The target is Peptidase S1 from Gammaproteobacteria, possibly a single domain of it.

Target sequence: MSLETRTFTLAALVSSGLLLGTGGAALAAKGGDASQQPNWMGTPLYETVELTSGFDDDPYTVDLDAGGDGSVDESLAPGCAGNINLEKPDVDLNYESGDYPLFITVNSSADTTLVVYGPEGRWYCNDDFGSSDPMVVFHNPQSGNYNIWVGVYEGSSNPDATLTFTEINPM

Starting minibinder sequence: MSDEREELRAELEEVFEEMLEAGDDDGDYNYLYNAYLVIKSRAMRSVSDPREREALTRFFERYFDAYYRAFRRRR

Modelled complex:
């Protein structure tokens, strides 16, 4: 009896990875061992931001100190580099997507890096876009929880930085 | 110079082929687009002359535009 129920549950999960669009699915899509990756489950240092596509306060900014005691490299994802807080994000974003792209950028006088863990369980990194400011772009953003770190490319400083969320192409 | 452009072209072709294969999966598309931005960023860092940087930017823009037209045809 219970094994038949589990068998039907497994058959329903044959469409595994297709449990899309539910709030629980977004959390279930995130994976990995937090001890071996930046701990995306940590309470963010600065803010949990709530945005719905089309938000009036665009760009939305968070002032913070970049950096941390841990480091990342391209074993995590292309473009990952620098020093971040491996135990918790700097900022979480709970985003309800619509028809606009989502841009995440960092501005600082220091050489900063950007690390993002998306709601689908993928790492996105960038340490420079065009000249000096890192950017991660979601042309077709998914709704859900985004975990964001602002790192320092080299050194142990914690320079001032401004993290920006915008749906307007900053180009 | 031409060897760097060949390596860059090969890297871009690999990424764009994967983007075309990703099709309707927004997660794959977003991931591959950001990989393209990383490739662009590295290439831009290797060039300090402003005119060469502008030419390289136009190279990337033309390459991405060609991909986008191919992507639209699949829809």
């Amino acid at each position: 009896m219970s094994l038949e129920t589990r068998t039907f549950t497994l058959a329903a999960l044959v469409s595994s990875g297709l449990l899309l669009g539910t709030g629980g699915a977004a959390l279930a899509a995130k994976g990995g061992d937090a001890s071996q990756q930046p701990n995306w489950m940590g309470t963010p240092l600065y803010e949990t931001v709530e945005l719905t596509s089309g938000f009036d306060d665009d760009p939305y900014t968070v002032d913070l100190d970049a950096g941390g005691d841990g480091s990342v490299d391209e074993s995590l994802a292309p473009g990952c580099a620098g020093n971040i807080n491996l135990e918790k994000p700097d900022v979480d974003l709970n985003y309800e997507s619509g028809d606009y792209p989502l841009f995440i950028t960092v501005n600082s006088s220091a050489d900063t890096t950007l690390v993002v863990y998306g709601p689908e369980g993928r790492w996105y990194c960038n340490d420079d876009f065009g000249s000096s400011d890192p950017m991660v772009v979601f042309h077709n953003p998914q709704s859900g929880n985004y975990n964001i770190w602002v790192g320092v490319y080299e050194g142990s400083s914690n320079p001032d930085a401004t993290l920006t969320f915008t749906e307007i192409n900053p180009m | 110079m031409s060897d760097e452009r060949e390596e860059l072209r090969a890297e871009l072709e690999e990424v764009f082929e994967e983007m075309l294969e990703a099709g309707d999966d927004d997660g794959d598309y977003n991931y591959l687009y950001n990989a393209y931005l990383v490739i662009k960023s590295r290439a831009m860092r290797s060039v300090s002359d402003p005119r060469e940087r502008e030419a390289l930017t136009r190279f990337f823009e033309r390459y991405f535009d060609a991909y986008y037209r191919a992507f639209r045809r699949r829809r």

All structures and binding effects described here are computed predictions, not laboratory measurements.

The first design makes two substitutions in the starting binder, L37R and R53N. L37, in the second helix, packs against target strand residue V137, while R53, in the third, only grazes target S131. The pair is predicted to be neutral, and the starting binder remains the reference. In a shifted pose, R37 still lies against V137 and hydrogen bonds to the backbone of target M135, but binder D26 loses its hydrogen bond to target N140. Gain and loss may cancel.

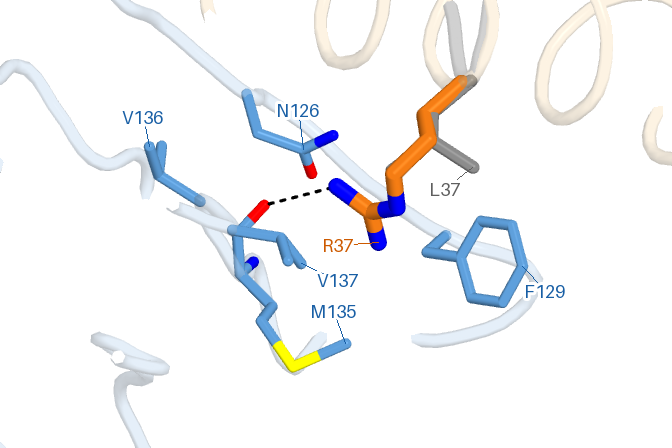
L37R near target M135 and V137, with the old binder laid onto the new pose, the old side chain gray, the new one orange and target residues blue. In every panel, a dashed line is a polar contact in that particular model; the text goes by what most predictions agree on, which may be fewer bonds.

Y31K replaces a second-helix tyrosine that rests on target P78, R122 and Y124. The design ranks worse and yields no reliable pose. Lysine probably cannot replace the ring's broad packing surface, and it would bring a positive charge close to R122.

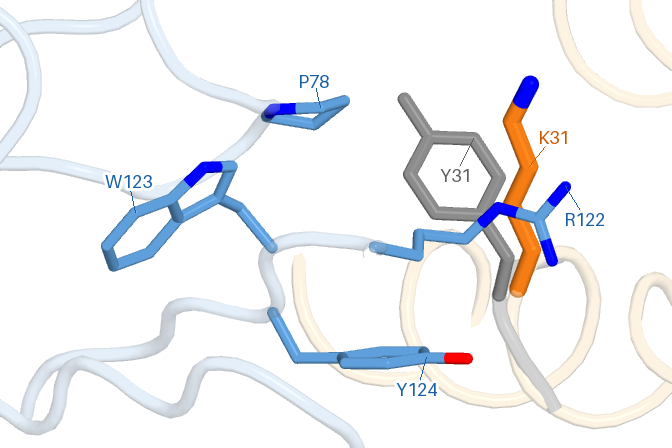
Y31K with target P78, R122 and Y124.

N30D alters a residue that packs against target Y124 and F138 and hydrogen bonds to the backbone of loop residues H139 and N140. This substitution is predicted to be beneficial, and the design becomes the reference. D30 keeps both backbone bonds, packs on F138 and H139, and also bonds to the H139 side chain, although binder D26 and L37 lose contacts as the pose moves. A short carboxylate is a strong hydrogen bond acceptor, which may suit this loop.

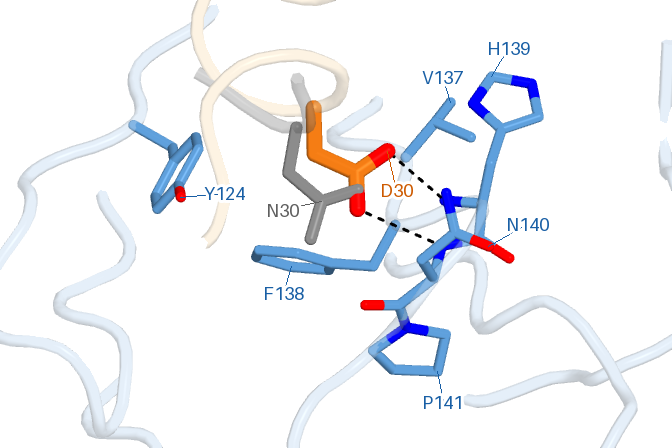
N30D beside target F138, H139 and N140.

The next design combines G27Q, Y29T and R42F, all in the second helix. The G27 backbone hydrogen bonds to target R122, Y29 leans on target H139, and R42 forms a salt bridge with target E74. Predicted binding is far weaker, with no dependable pose. Losing a ring and a charge pair together could be responsible, but the individual effects cannot be separated.

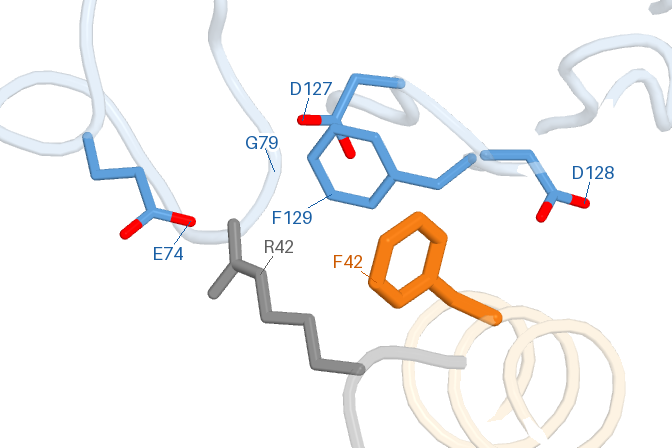
R42F near target E74, with the variant laid onto the earlier pose.

E18L, G27I and D28Q come next. E18, in the first helix, has no steady contact with the target, whereas G27 and D28 engage target R122 through a backbone hydrogen bond and a salt bridge, respectively. The design ranks better, and all three substitutions pass into the reference. In the adjusted pose, I27 packs against target E120, R122 and Q142, Q28 hydrogen bonds to R122, and L18 stays off the target. Filling the space beside a former glycine is a plausible source of the gain, though no substitution is tested alone.

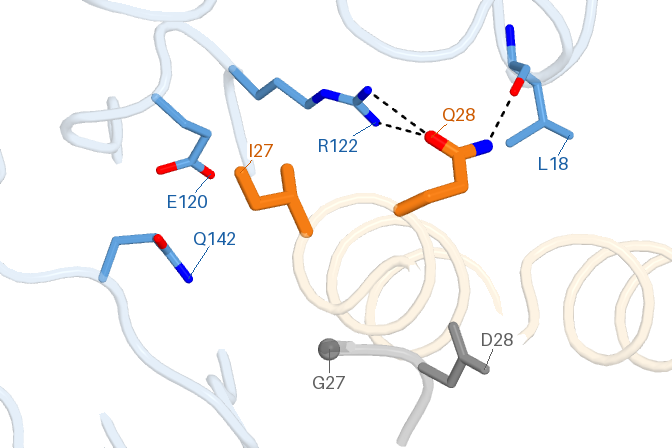
G27I and D28Q near target E120, R122 and Q142, with the old binder laid onto the new pose.

L18H and I27M revisit the noncontacting leucine and the isoleucine lying on target E120, R122 and Q142. This design is predicted to bind much more weakly. The pose shifts, and M27 retains E120 and Q142 but meets R122 through a backbone hydrogen bond in place of packing. Flexible methionine may fit less snugly than isoleucine, although H18, still away from the target, could also disturb the binder itself.

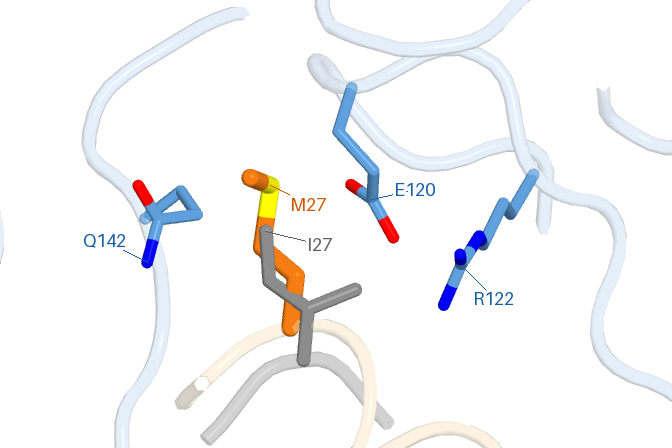
I27M with target E120, R122 and Q142.

Q28Y exchanges the glutamine that hydrogen bonds to target R122 for an aromatic residue. The substitution is predicted to be deleterious. Y28 finds no lasting partner, and neighboring I27 no longer packs on R122, suggesting that a smaller polar group at position 28 helps hold this arginine in place.

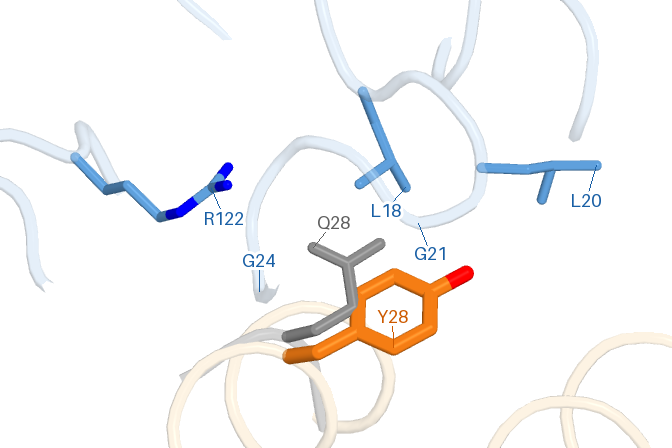
Q28Y with target R122 and L18.

Q28E changes the same partner of R122, and R45K changes a second-helix arginine that forms salt bridges with target D111 and D127 and packs on Y153. The ranking is essentially unchanged, so the reference stands. E28 makes a salt bridge with R122 and touches target L19. K45 keeps the D127 bridge and packs on target F129, but loses D111 and Y153. Both positions still complement the target's charges, which may explain the tolerance.

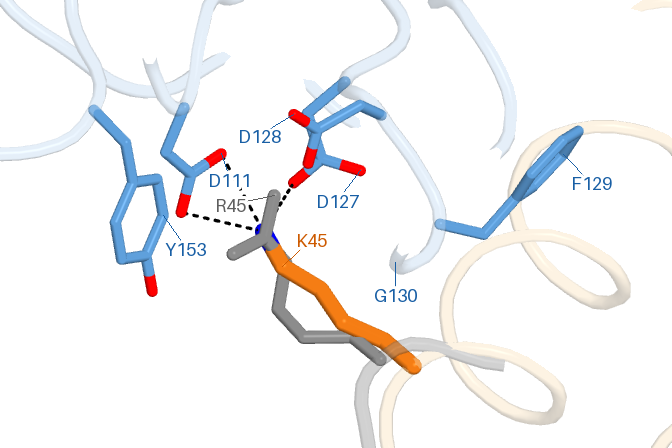
R45K among target D111, D127, F129 and Y153.

I27P places proline where isoleucine packs against target E120, R122 and Q142. The design ranks far worse. P27 merely brushes Q142, and in the displaced pose binder D26 leaves target N140 while the backbone of binder D24 bonds to it. Proline probably costs both the packing and the local helix geometry, since it constrains the backbone and lacks an amide hydrogen.

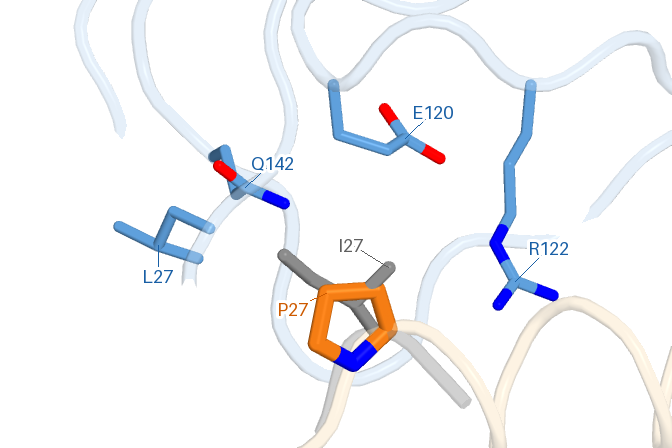
I27P with target E120, R122 and Q142.

Another design carries E4K, L8I and V38G. The first-helix residues E4 and L8 make no steady target contact, while V38, in the second helix, sits against the target loop at P78 and G79. Binding is predicted to weaken. G38 scarcely reaches G79, and the shifted binder gains contacts from A35 to target P78 and from S41 to target D127. These apparently fail to compensate for the missing valine, although glycine's poor helix propensity or the other substitutions may contribute.

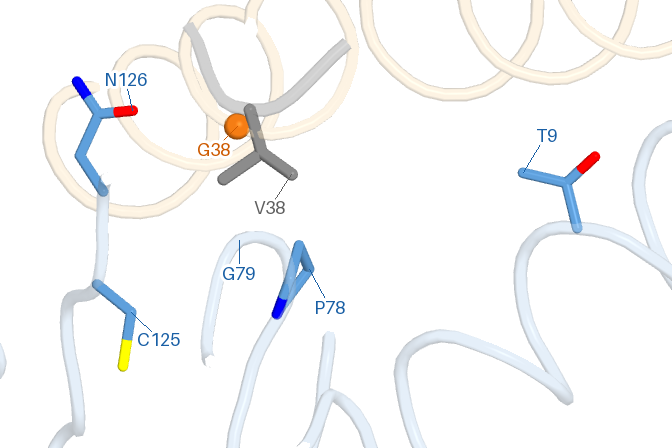
V38G beside target P78 and G79.

E7R, E11Q and F64Y lie outside the second helix. E7 grazes target R6, E11 packs against it, and F64, in the third helix, has no steady target partner. The combination is predicted to be neutral and is not retained. The pose moves and none of the new residues holds a contact, so the interaction with R6 seems dispensable.

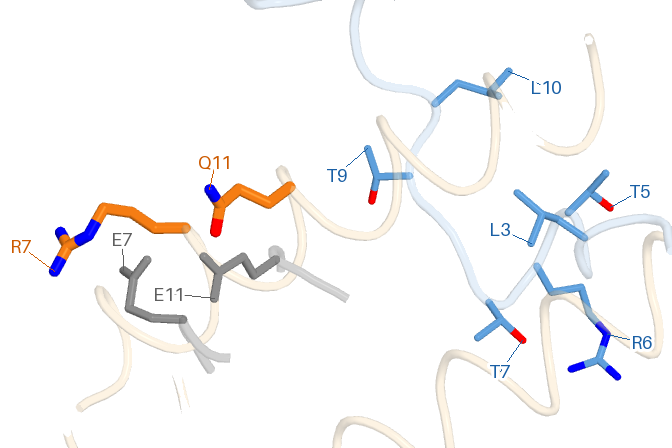
E7R and E11Q near target T5, R6 and T7.

E11F, Y33S and L37F are then combined. In the reference, E11 touches target R6, Y33 covers target V137 and H139, and L37 packs on target F129 and V137. The result is predicted to be strongly deleterious, and no trustworthy pose emerges. Removing one ring and adding another nearby may spoil the fit over V137, but no single substitution can be blamed.

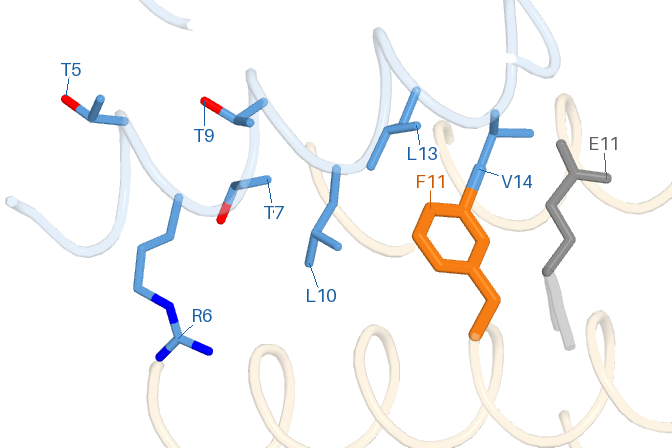
E11F near target R6, T9 and L10.

N34D changes an asparagine that packs against target Y124 and V136 and hydrogen bonds to the backbone of V137. This design ranks much worse, and its placement on the target is uncertain. Asparagine can both donate and accept hydrogen bonds along a strand edge, whereas aspartate only accepts them and carries a charge that is costly to bury. That probably explains why the exchange favored at position 30 is disfavored here.

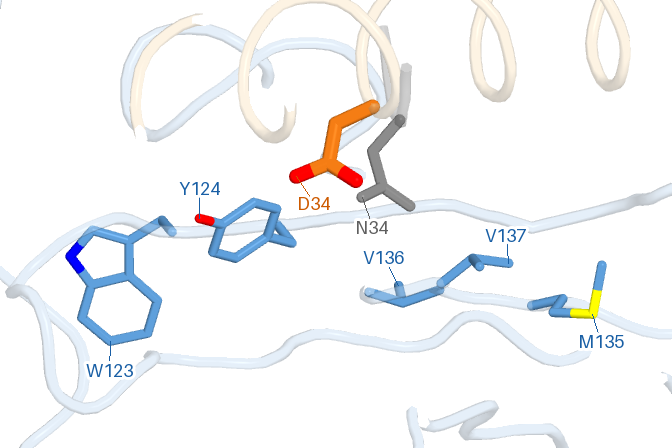
N34D near target Y124, V136 and V137, with the variant laid onto the earlier pose.

Y33N and L37M replace the tyrosine on target V137 and H139 and the leucine on target F129 and V137. Much weaker binding is predicted. In an altered pose, N33 hydrogen bonds to H139 but leaves V137, while M37 packs on V137 and target M135 and loses F129. Both designs lacking Y33 fare very poorly, which points to its ring, though both also change L37.

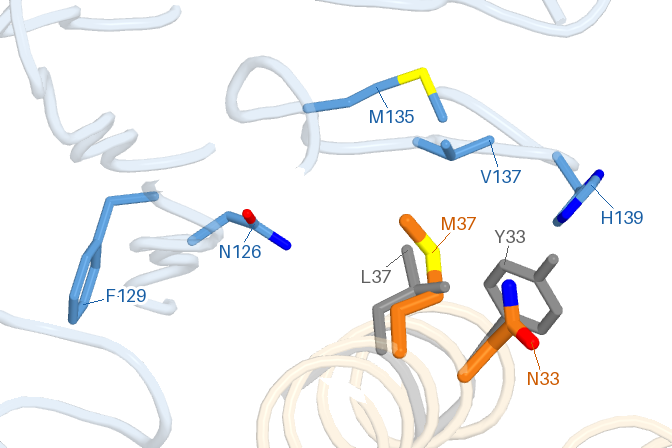
Y33N and L37M with target F129, M135, V137 and H139.

A35Q and M44F both enlarge second-helix residues. A35 only skims target L13, and M44 rests on the target loop at G130. The design is predicted to bind more tightly and becomes the reference. With a shift in pose, Q35 reaches target P78 and F44 lies on G130. Glycine leaves the backbone exposed for a flat ring to cover, so either the ring or the new P78 contact could supply the gain.

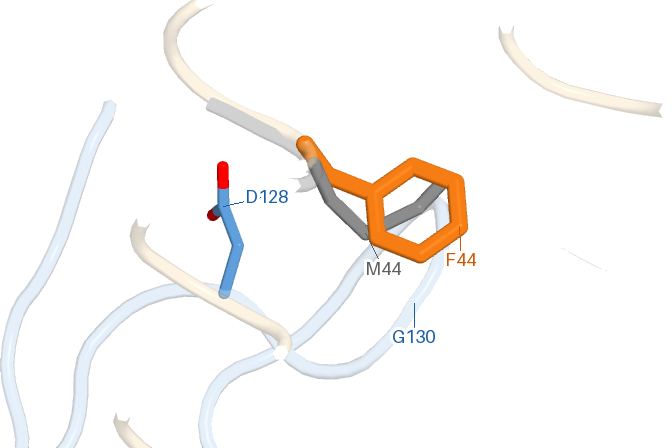
M44F beside target D128 and G130.

E21Y changes a first-helix residue that lightly touches target E4, and V38M lengthens the valine on target P78 and G79. The pair ranks worse. Y21 has no steady contact. M38 still meets the loop, but the pose moves, separating binder Q35, L37 and R42 from target P78, F129 and E74, respectively. The longer side chain may push its neighbors away.

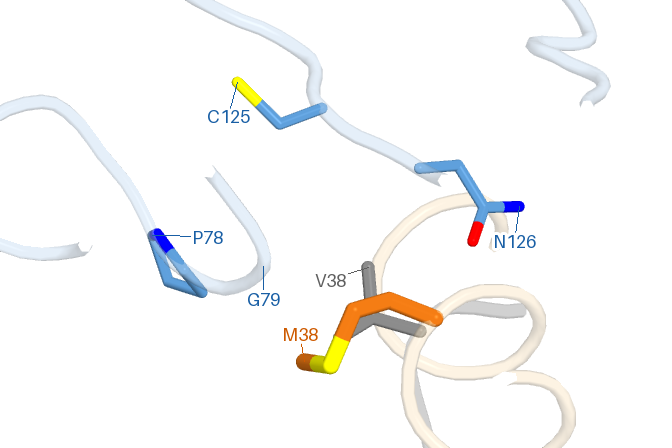
V38M with target P78, G79 and N126.

Y63R and A70E introduce charges at third-helix positions that have no steady contact with the target. They are predicted to be beneficial and join the reference. Neither new residue engages the target, although binder V38 gains packing on target N126 and binder R42 loses its bridge to target E74. The contacts do not clearly explain the improvement.

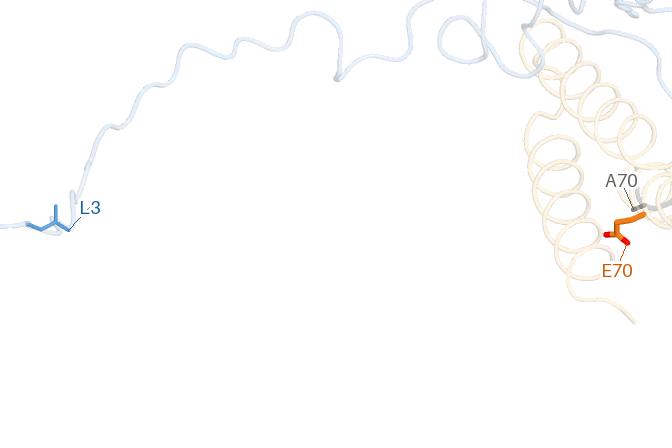
A70E with target L3.

D30E and V38I each add one carbon. D30 packs on target F138 and H139 and bonds to the backbone of H139 and N140, while V38 contacts target P78, G79 and N126. The design ranks far below the reference. E30 preserves the aspartate's contacts and also bonds to the H139 side chain, while I38 loses N126. So large a decline is not obvious from these changes, but one or both sites may have little room for extra bulk.

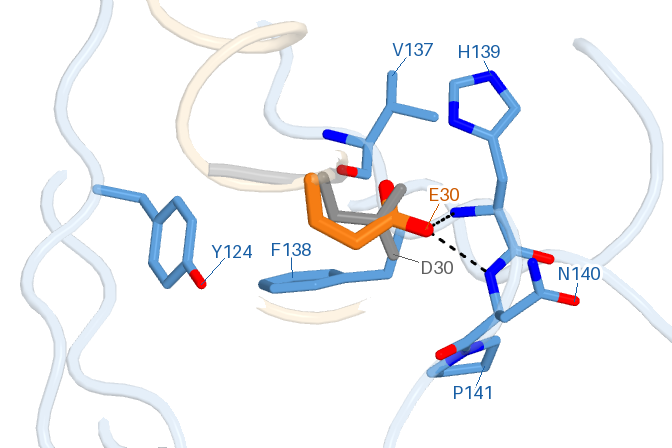
D30E beside target F138, H139 and N140.

The best design overall carries E18L, G27I, D28Q, N30D, A35Q, M44F, Y63R and A70E. It ranks far better than the starting binder, and its interface is predicted with confidence.

Final sequence: MSDEREELRAELEEVFELMLEAGDDDIQYDYLYNQYLVIKSRAFRSVSDPREREALTRFFERRFDAYYREFRRRR

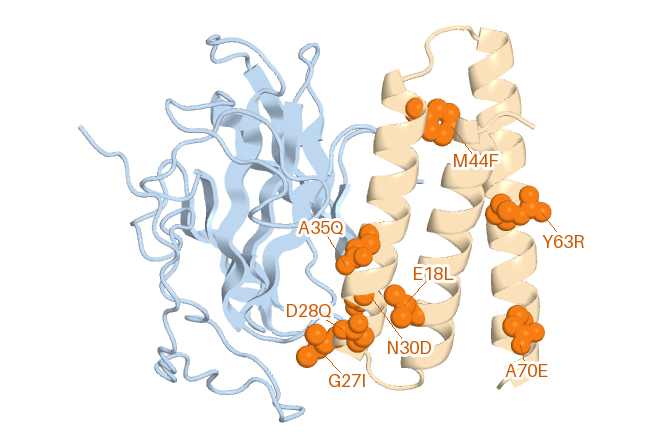
The final complex, with the target pale blue, the binder pale orange and side chains that differ from the start shown as orange spheres.

Against this target, the predictions favor a binder whose second helix lies across the strands bearing R122, Y124 and V137 and reaches the surrounding loops. Single substitutions give the clearest guidance: aspartate at binder position 30 for the target's H139 and N140, asparagine at 34 for the V137 backbone, and tyrosine at 31 against R122 and Y124. Near target R122, isoleucine is preferred at 27, with a polar partner such as glutamine or glutamate at 28.

Combined substitutions suggest, less firmly, keeping tyrosine at 33 over target V137 and H139, valine at 38 against P78 and G79, and a positive charge at 45 facing D127. Glutamine at 35 and phenylalanine at 44 are favored as a pair, contacting target P78 and G130. The predictions argue against proline at 27, tyrosine at 28, lysine at 31 and aspartate at 34, and they counsel caution in shrinking residue 33 or resizing residue 38.